# Minibinder design against a RelE/ParE family toxin

The target was a type II toxin-antitoxin system RelE/ParE family toxin from Endomicrobium trichonymphae.

Target sequence: MRIFKTKRFGKLARKASITDTALKEAAGQVENFTDLGGDVYKLRFARDGEGKSGGYRFILFFRQGDKLILKYLFSKSNRANIKDDELKEFKDDAKTMLSLTNEQIEVQKKLCYLKELL

Starting binder: QKELIKLFKEALKKVQKASKKAKKALKRRAKKDKEDGEDDEEAIKFIEEFQKSSSGYKSIKSDKDIEEEMKYADSFEIALLFIIRLQ

Co-folded model of the target and the binder:
């Protein structure tokens, strides 16, 4: 399974001091994903030593056996959840991004919009 | 094939317009956030290479070849629009 992060997700993760290694481990724990519909999922993430108040939520696009795209993250202390119109936009984005071929994904990587977690 | 070439030219115009906007956004962000400056410069160079290669459409291609190039152009525009939207 190929795992990617968007440019914005990468900036947010860097500001939160979340490493690519931690992202890969979290992305492998599919049993912890909350299904939001339309191939959009929410994942709770907390670093070691951080309590529930210091936790994060990831928004990701996922199809089993194919690819996973880390799209957005937020701290629960800053917002409780995403809005319905944001979720609708995420579902549209998931349809677009999960439908890209491998060749089209390489364009996204060359434009530095997507970065692959290796 | 006449309608297909028209659609292809329209797709290329969209990409050129999005390319200009994306380059402006990347240049503005590179000034504010130098950590991403190298990636943004690489992206700008790649956009400029595409703009040069697509500005001179001169050959007649099969319908299949035109459809493949339109898919590539559409994928390129998708990434540019995400860049413009602040991601």
């Amino acid at each position: 399974m190929r795992i990617f992060k968007t440019k914005r997700f990468g900036k947010l993760a860097r500001k939160a001091s979340i490493t690519d290694t931690a992202l890969k481990e979290a992305a492998g724990q599919v049993e912890n994903f909350t299904d939001l519909g339309g191939d959009v999922y929410k994942l709770r993430f907390a670093r070691d030593g951080e309590g529930k108040s210091g936790g994060y939520r990831f928004i990701l696009f996922f199809r089993q056996g194919d690819k996973l795209i880390l799209k957005y993250l937020f701290s629960k202390s800053n917002r409780a959840n995403i809005k319905d119109d944001e979720l609708k936009e995420f579902k549209d984005d998931a349809k677009t991004m999960l439908s890209l071929t491998n060749e089209q994904i390489e364009v996204q990587k060359k434009l530095c919009y997507l970065k692959e977690l290796l | 094939q006449k309608e297909l070439i028209k659609l292809f030219k329209e797709a290329l115009k969209k990409v050129q317009k999005a390319s200009k906007k994306a380059k402006k956004a990347l240049k503005r962000r590179a000034k504010k956030d130098k950590e991403d400056g190298e990636d943004d410069e690489e992206a700008i160079k790649f956009i400029e290479e595409f703009q040069k290669s697509s500005s001179g459409y001169k050959s007649i291609k099969s319908d299949k070849d035109i459809e493949e190039e339109m898919k590539y152009a559409d994928s390129f525009e998708i990434a540019l629009l995400f860049i413009i939207r602040l991601q």

All structures and binding effects described here were predicted by computation, and none was measured.

## Step 1

The binder swaps Asp39Phe and Asp40Glu ranked far lower than the starting design, which remained the parent (the best design so far). Asp39 had touched the target's Cys112 and formed a salt bridge with its Lys115, while Asp40 paired with its Lys7. The variant could not be placed reliably, perhaps because phenylalanine removed a charge suited to this basic surface.

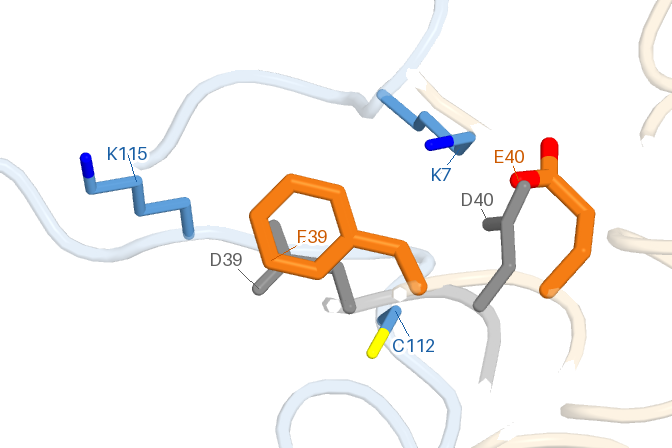
Asp39Phe and Asp40Glu near target Lys7, Cys112 and Lys115, with old side chains gray, new ones orange and target residues blue. Here and below, any dashes link polar atoms that lie close in one sampled model; the text goes by what most predictions agree on, which may be fewer bonds.

## Step 2

Asp36Asn with Ala43Ser was predicted to diminish binding sharply. In the binder's second helix, Asp36 had paired with target Arg14 and Ala43 had rested against target Leu111. Neutralizing the acid or adding a hydroxyl beside the leucine could explain why no clear binding mode emerged.

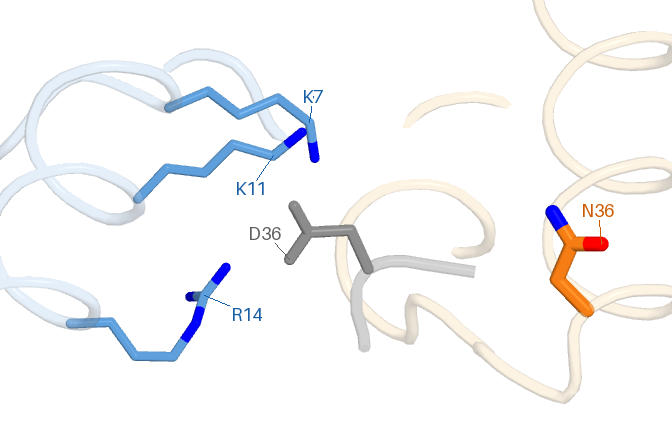
Asp36Asn overlaid on the parent's pose, with target Lys7, Lys11 and Arg14.

## Step 3

Asp39Glu, Ala43Val and Leu80Phe were far inferior by the score. Glutamate kept the charge that had faced target Lys115, and Leu80 had made no lasting target contact. Branched valine may have crowded target Leu111, but the pose was too uncertain to tell.

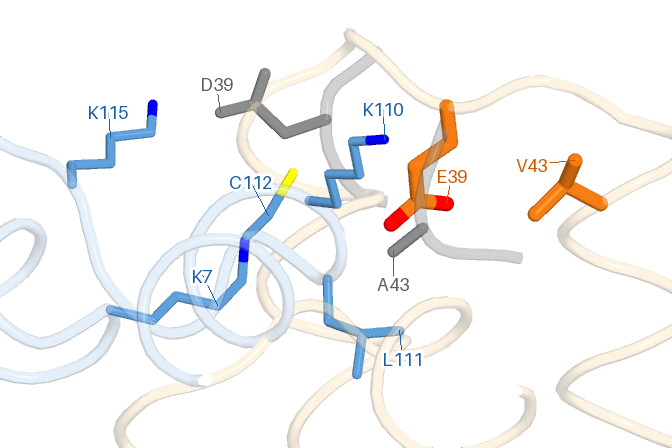
Asp39Glu and Ala43Val on the parent's pose, near target Lys7, Leu111 and Lys115.

## Step 4

Lys14Glu, Ser62Thr and Tyr72Trp were predicted to destabilize the complex greatly. Of the three binder residues, only Tyr72, in the third helix, had steadily touched the target, at Val107. The larger indole may have fitted poorly, though no dependable pose was available to check.

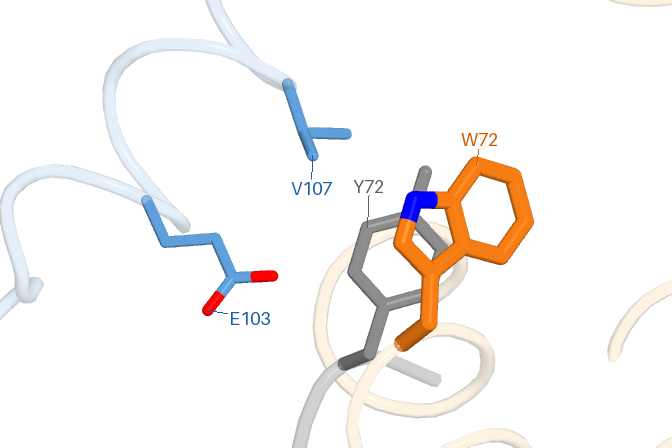
Tyr72Trp beside target Glu103 and Val107.

## Step 5

Ile78Val with Leu86Ser ranked lower. Ile78 had lain against target Thr96, whereas the shorter valine only grazed Leu100, Gln104 and Gln108. Ser86 met target Tyr113, where leucine had merely brushed Arg8. Binder Phe76 and Ala79 both lost target Leu111 as Ile83 gained it, suggesting that the third helix had shifted unfavorably.

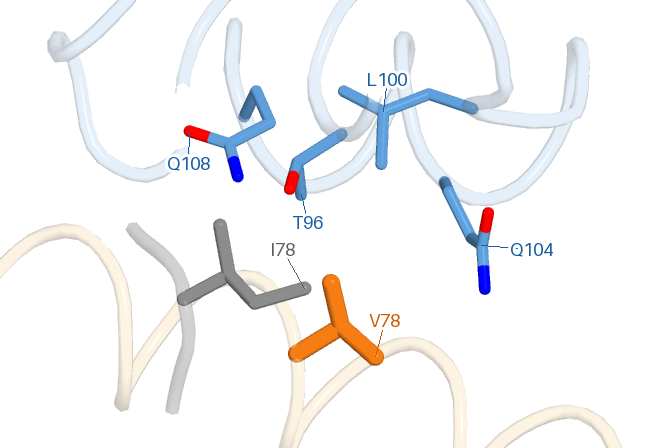
Ile78Val among target Thr96, Leu100, Gln104 and Gln108.

## Step 6

Tyr72Ser, Leu80Lys and Phe82Tyr were predicted to diminish binding severely, leaving the binder's placement unresolved. Serine removed the ring that had covered target Val107, and lysine added a charge to the third helix. Phe82 had nestled among target Asp93, Met97 and Tyr113, where a hydroxyl may have been unwelcome.

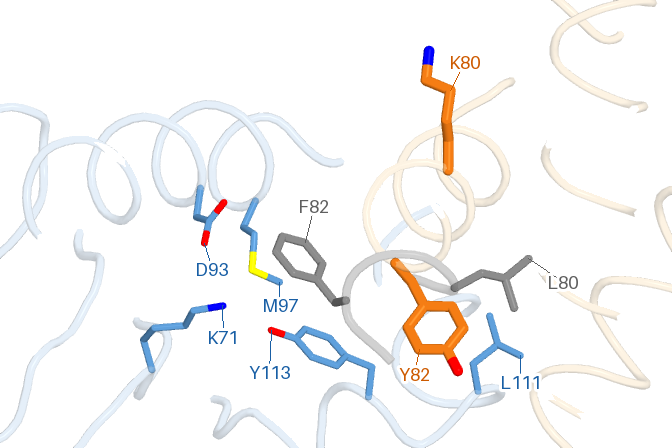
Phe82Tyr and Leu80Lys on the parent's pose, with target Asp93, Met97, Leu111 and Tyr113.

## Step 7

Ile78Gly, Arg85Leu and Leu86Phe ranked far below the parent, with no trustworthy pose. Leucine could not replace Arg85's salt bridges to target Glu89 and Asp93. Glycine removed the side chain that had met target Thr96 and may also have loosened the helix, while Leu86 had had little contact to lose.

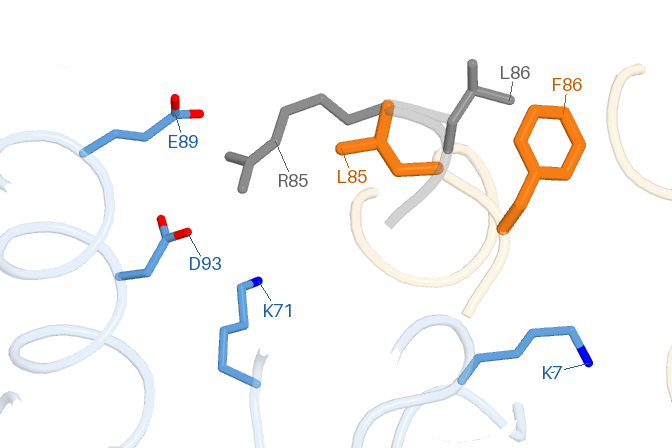
Arg85Leu and Leu86Phe on the parent's pose, near target Lys7, Lys71, Glu89 and Asp93.

## Step 8

Glu42Lys with Phe46Tyr was superior by the score and became the parent. Tyr46 lay against target Lys110 and Leu111, as phenylalanine had, and Lys42 lightly touched target Cys112, which glutamate had not. A hydroxyl can suit a ring at a partly polar edge, but such similar contacts did not reveal which swap helped.

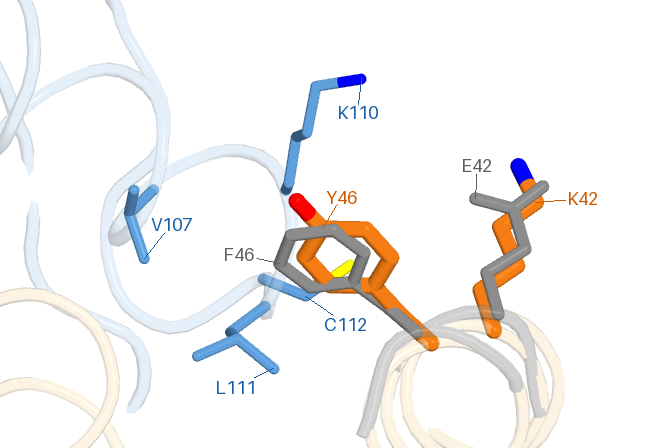
Phe46Tyr and Glu42Lys with target Val107, Lys110, Leu111 and Cys112.

## Step 9

Asp33Tyr, Asp39Leu and Ala43Lys were predicted to destabilize the complex markedly, and no reliable arrangement was found. The binder lost the acids that had paired with target Arg14 and Lys115, and a long, charged side chain replaced the methyl beside target Leu111. Each change plausibly worked against this basic and hydrophobic surface.

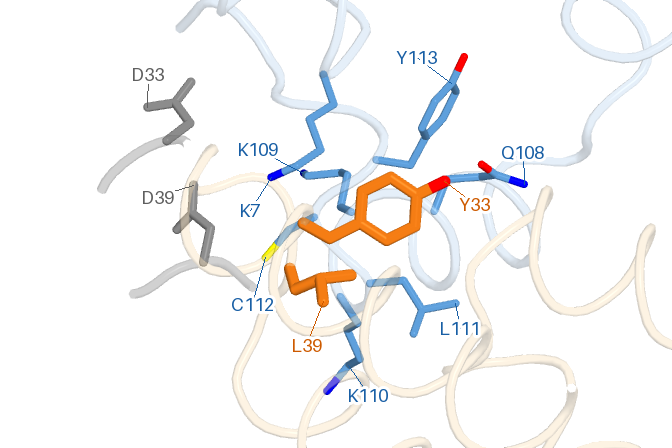
Asp33Tyr and Asp39Leu on the parent's pose, with target Lys7 and residues Gln108 through Tyr113.

## Step 10

Tyr46Phe with Leu86Tyr was inferior by the score. Phe46 kept the same neighbors. Leu86 had skimmed target Lys7, Arg8 and Lys11, while Tyr86 leaned on target Tyr113 and hydrogen-bonded to Asp93. That bond may have come at a cost, since binder Phe82 lost target Asp93, Ile83 lost Tyr113, and Asp39 traded Lys115 for Lys7.

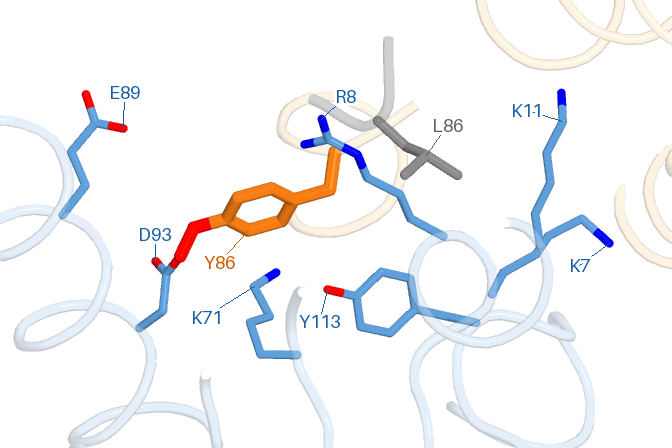
Leu86Tyr with target residues including Lys7, Arg8, Asp93 and Tyr113.

## Step 11

Asp39Lys, Ile47Lys and Leu80Met ranked much lower, with no settled pose. Ile47 had packed against target Leu111, and Leu80 had just reached it. One new lysine probably gave up that hydrophobic contact, while the other turned attraction to target Lys115 into likely repulsion.

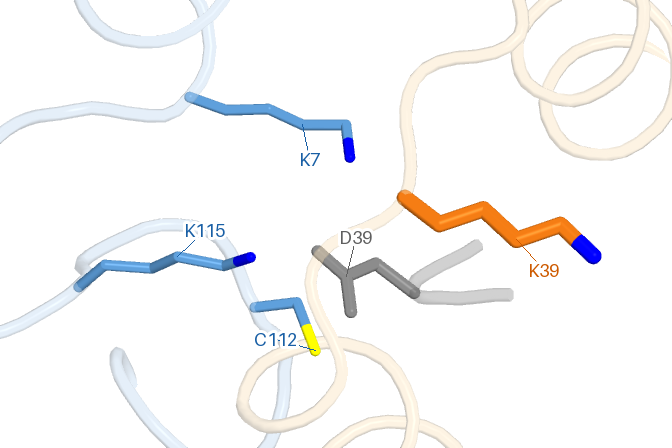
Asp39Lys on the parent's pose, near target Lys7, Cys112 and Lys115.

## Step 12

Asp33Leu and Phe76Tyr were predicted to diminish binding substantially. The loop residue Asp33 had paired with target Arg14, and Phe76 had sat against target Leu111. Losing the charge or burying a hydroxyl could account for the uncertain placement.

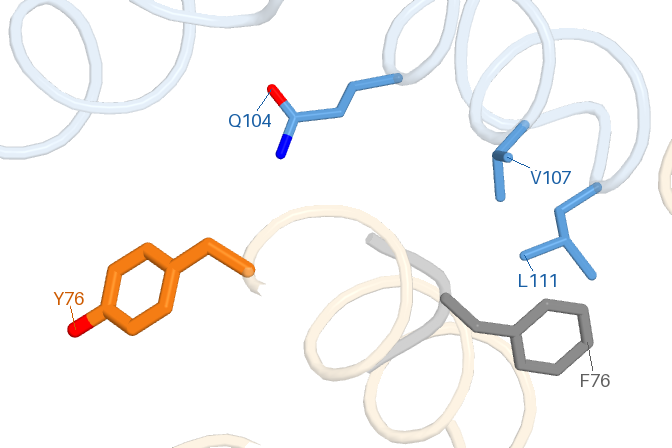
Phe76Tyr on the parent's pose, with target Gln104, Val107 and Leu111.

## Step 13

Asp39Glu with Asp40Ser ranked about level with the parent, which was kept. Ser40 gave up the salt bridge to target Lys7, but Glu39 took it over, leaving Lys115 while still touching Cys112. One acid apparently covered for the other. Binder Asp36 also lost target Arg14, and Phe76 gained Val107.

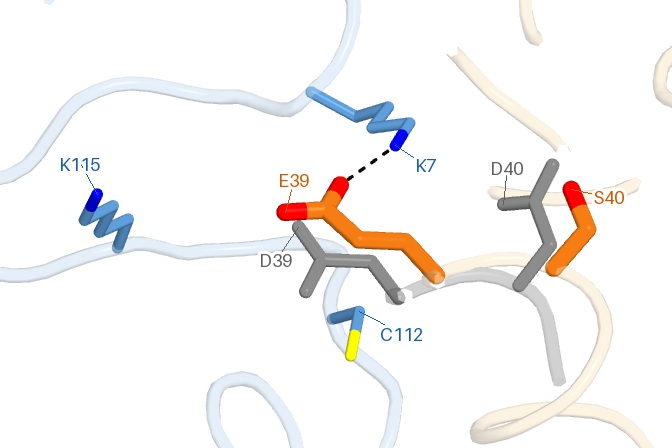
Asp39Glu and Asp40Ser near target Lys7, Cys112 and Lys115.

## Step 14

Glu38Lys and Phe76Met were predicted to boost binding and were carried forward. Position 38 stayed clear of the target. Met76 reached both target Val107 and Leu111, where phenylalanine had held only Leu111, and binder Leu80 now packed there too. Flexible, nonpolar methionine may have fitted the patch more closely, although it was not tested alone.

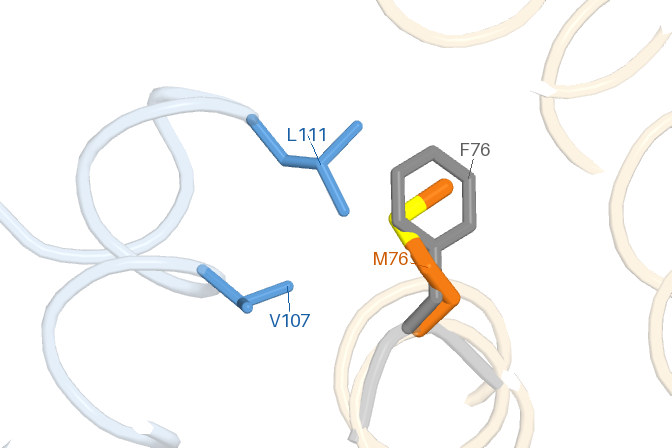
Phe76Met against target Val107 and Leu111.

## Step 15

Ala43Tyr with Tyr46Met was far inferior by the score and yielded no credible pose. Both binder positions had bordered target Leu111. Tyrosine probably needed more room than alanine's site offered, and methionine removed the flat ring that had also covered target Lys110.

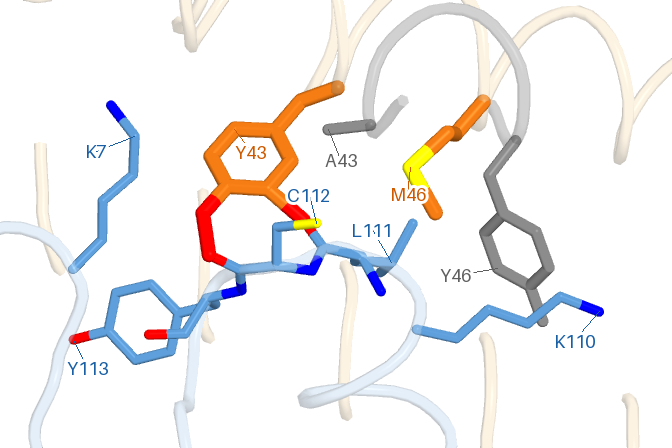
Ala43Tyr and Tyr46Met with target residues including Lys110, Leu111 and Cys112.

## Step 16

Lys21Glu, Asp36Glu and Gly37Ala were predicted to stabilize the complex, giving a new parent. Asp36 had paired only with target Arg14, whereas the longer Glu36 also bridged to Lys7 and lay against Lys11. Binder positions 21 and 37 made no steady target contact, though alanine may have firmed up the second helix.

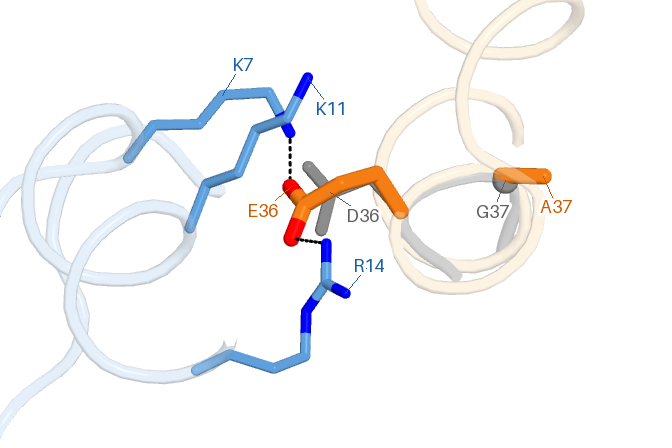
Asp36Glu and Gly37Ala near target Lys7, Lys11 and Arg14.

## Step 17

Glu36Asp with Ile83Val ranked lower. Asp36 kept the salt bridges to target Lys7 and Arg14 and added one to Lys11, so lost charge pairing did not explain the drop. Weaker packing seemed likelier: Val83 only grazed target Leu111 and Tyr113, where isoleucine had pressed against Tyr113, and binder Ile78 lost target Leu100.

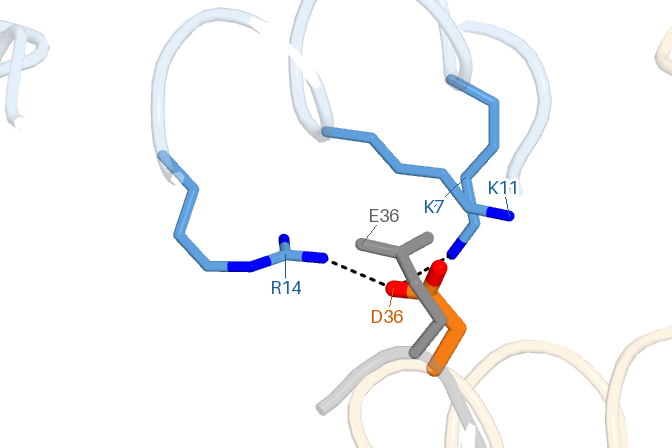
Glu36Asp with target Lys7, Lys11 and Arg14.

## Step 18

Arg85Lys and Leu86Tyr were predicted to diminish binding. Lys85 preserved arginine's salt bridges to target Glu89 and Asp93. Tyr86 left leucine's site against target Lys7, Arg8 and Tyr113 to touch Lys71 and hydrogen-bond to Asp93. As in step 10, that bond accompanied a worse result, hinting that leucine fitted better, though neither step isolated it.

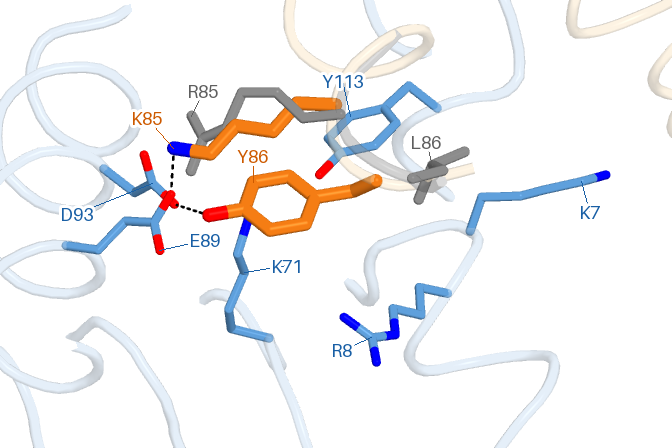
Leu86Tyr and Arg85Lys with target Lys7, Arg8, Lys71, Glu89, Asp93 and Tyr113.

## Final design

The best design came from step 16. It ranked far higher than the start, had a confidently predicted interface, and carried Lys21Glu, Asp36Glu, Gly37Ala, Glu38Lys, Glu42Lys, Phe46Tyr and Phe76Met.

Final binder: QKELIKLFKEALKKVQKASKEAKKALKRRAKKDKEEAKDDEKAIKYIEEFQKSSSGYKSIKSDKDIEEEMKYADSMEIALLFIIRLQ

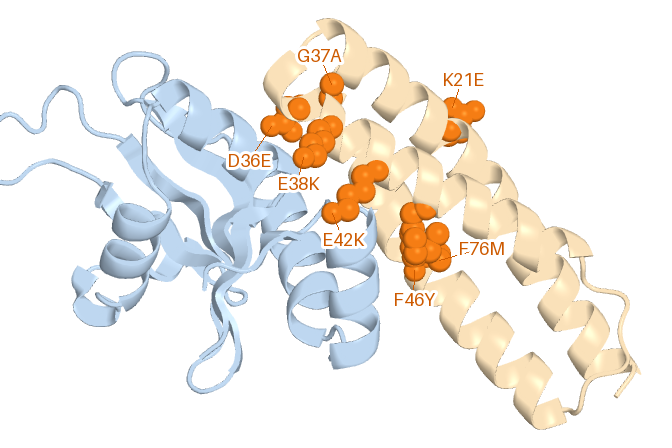
The final complex, with the target pale blue, the binder pale orange and side chains changed from the start as orange spheres.

## What the target wants

The predictions favored nonpolar packing around target Val107 and Leu111, supplied by a small Ala43, aromatic Tyr46 and Tyr72, and Ile47, Met76 and Leu80. Further along the binder's third helix, they favored Ile78 against target Leu100, Phe82 against Met97 and Tyr113, and Ile83 and Leu86 beside Tyr113.

They also favored complementary charge: acids at binder positions 33, 36, 39 and 40 facing target Lys7, Lys11, Arg14 and Lys115, and Arg85 facing target Glu89 and Asp93. The acid at 40 appeared dispensable when Glu39 took over its partner.

Designs fared worse when they removed the acid at 33, 36 or 39, enlarged Ala43, shortened Ile78 or Ile83, replaced Leu86, or put charges or hydroxyls at 47, 76, 80 or 82. Every step combined swaps, so these preferences remained inferences about individual positions.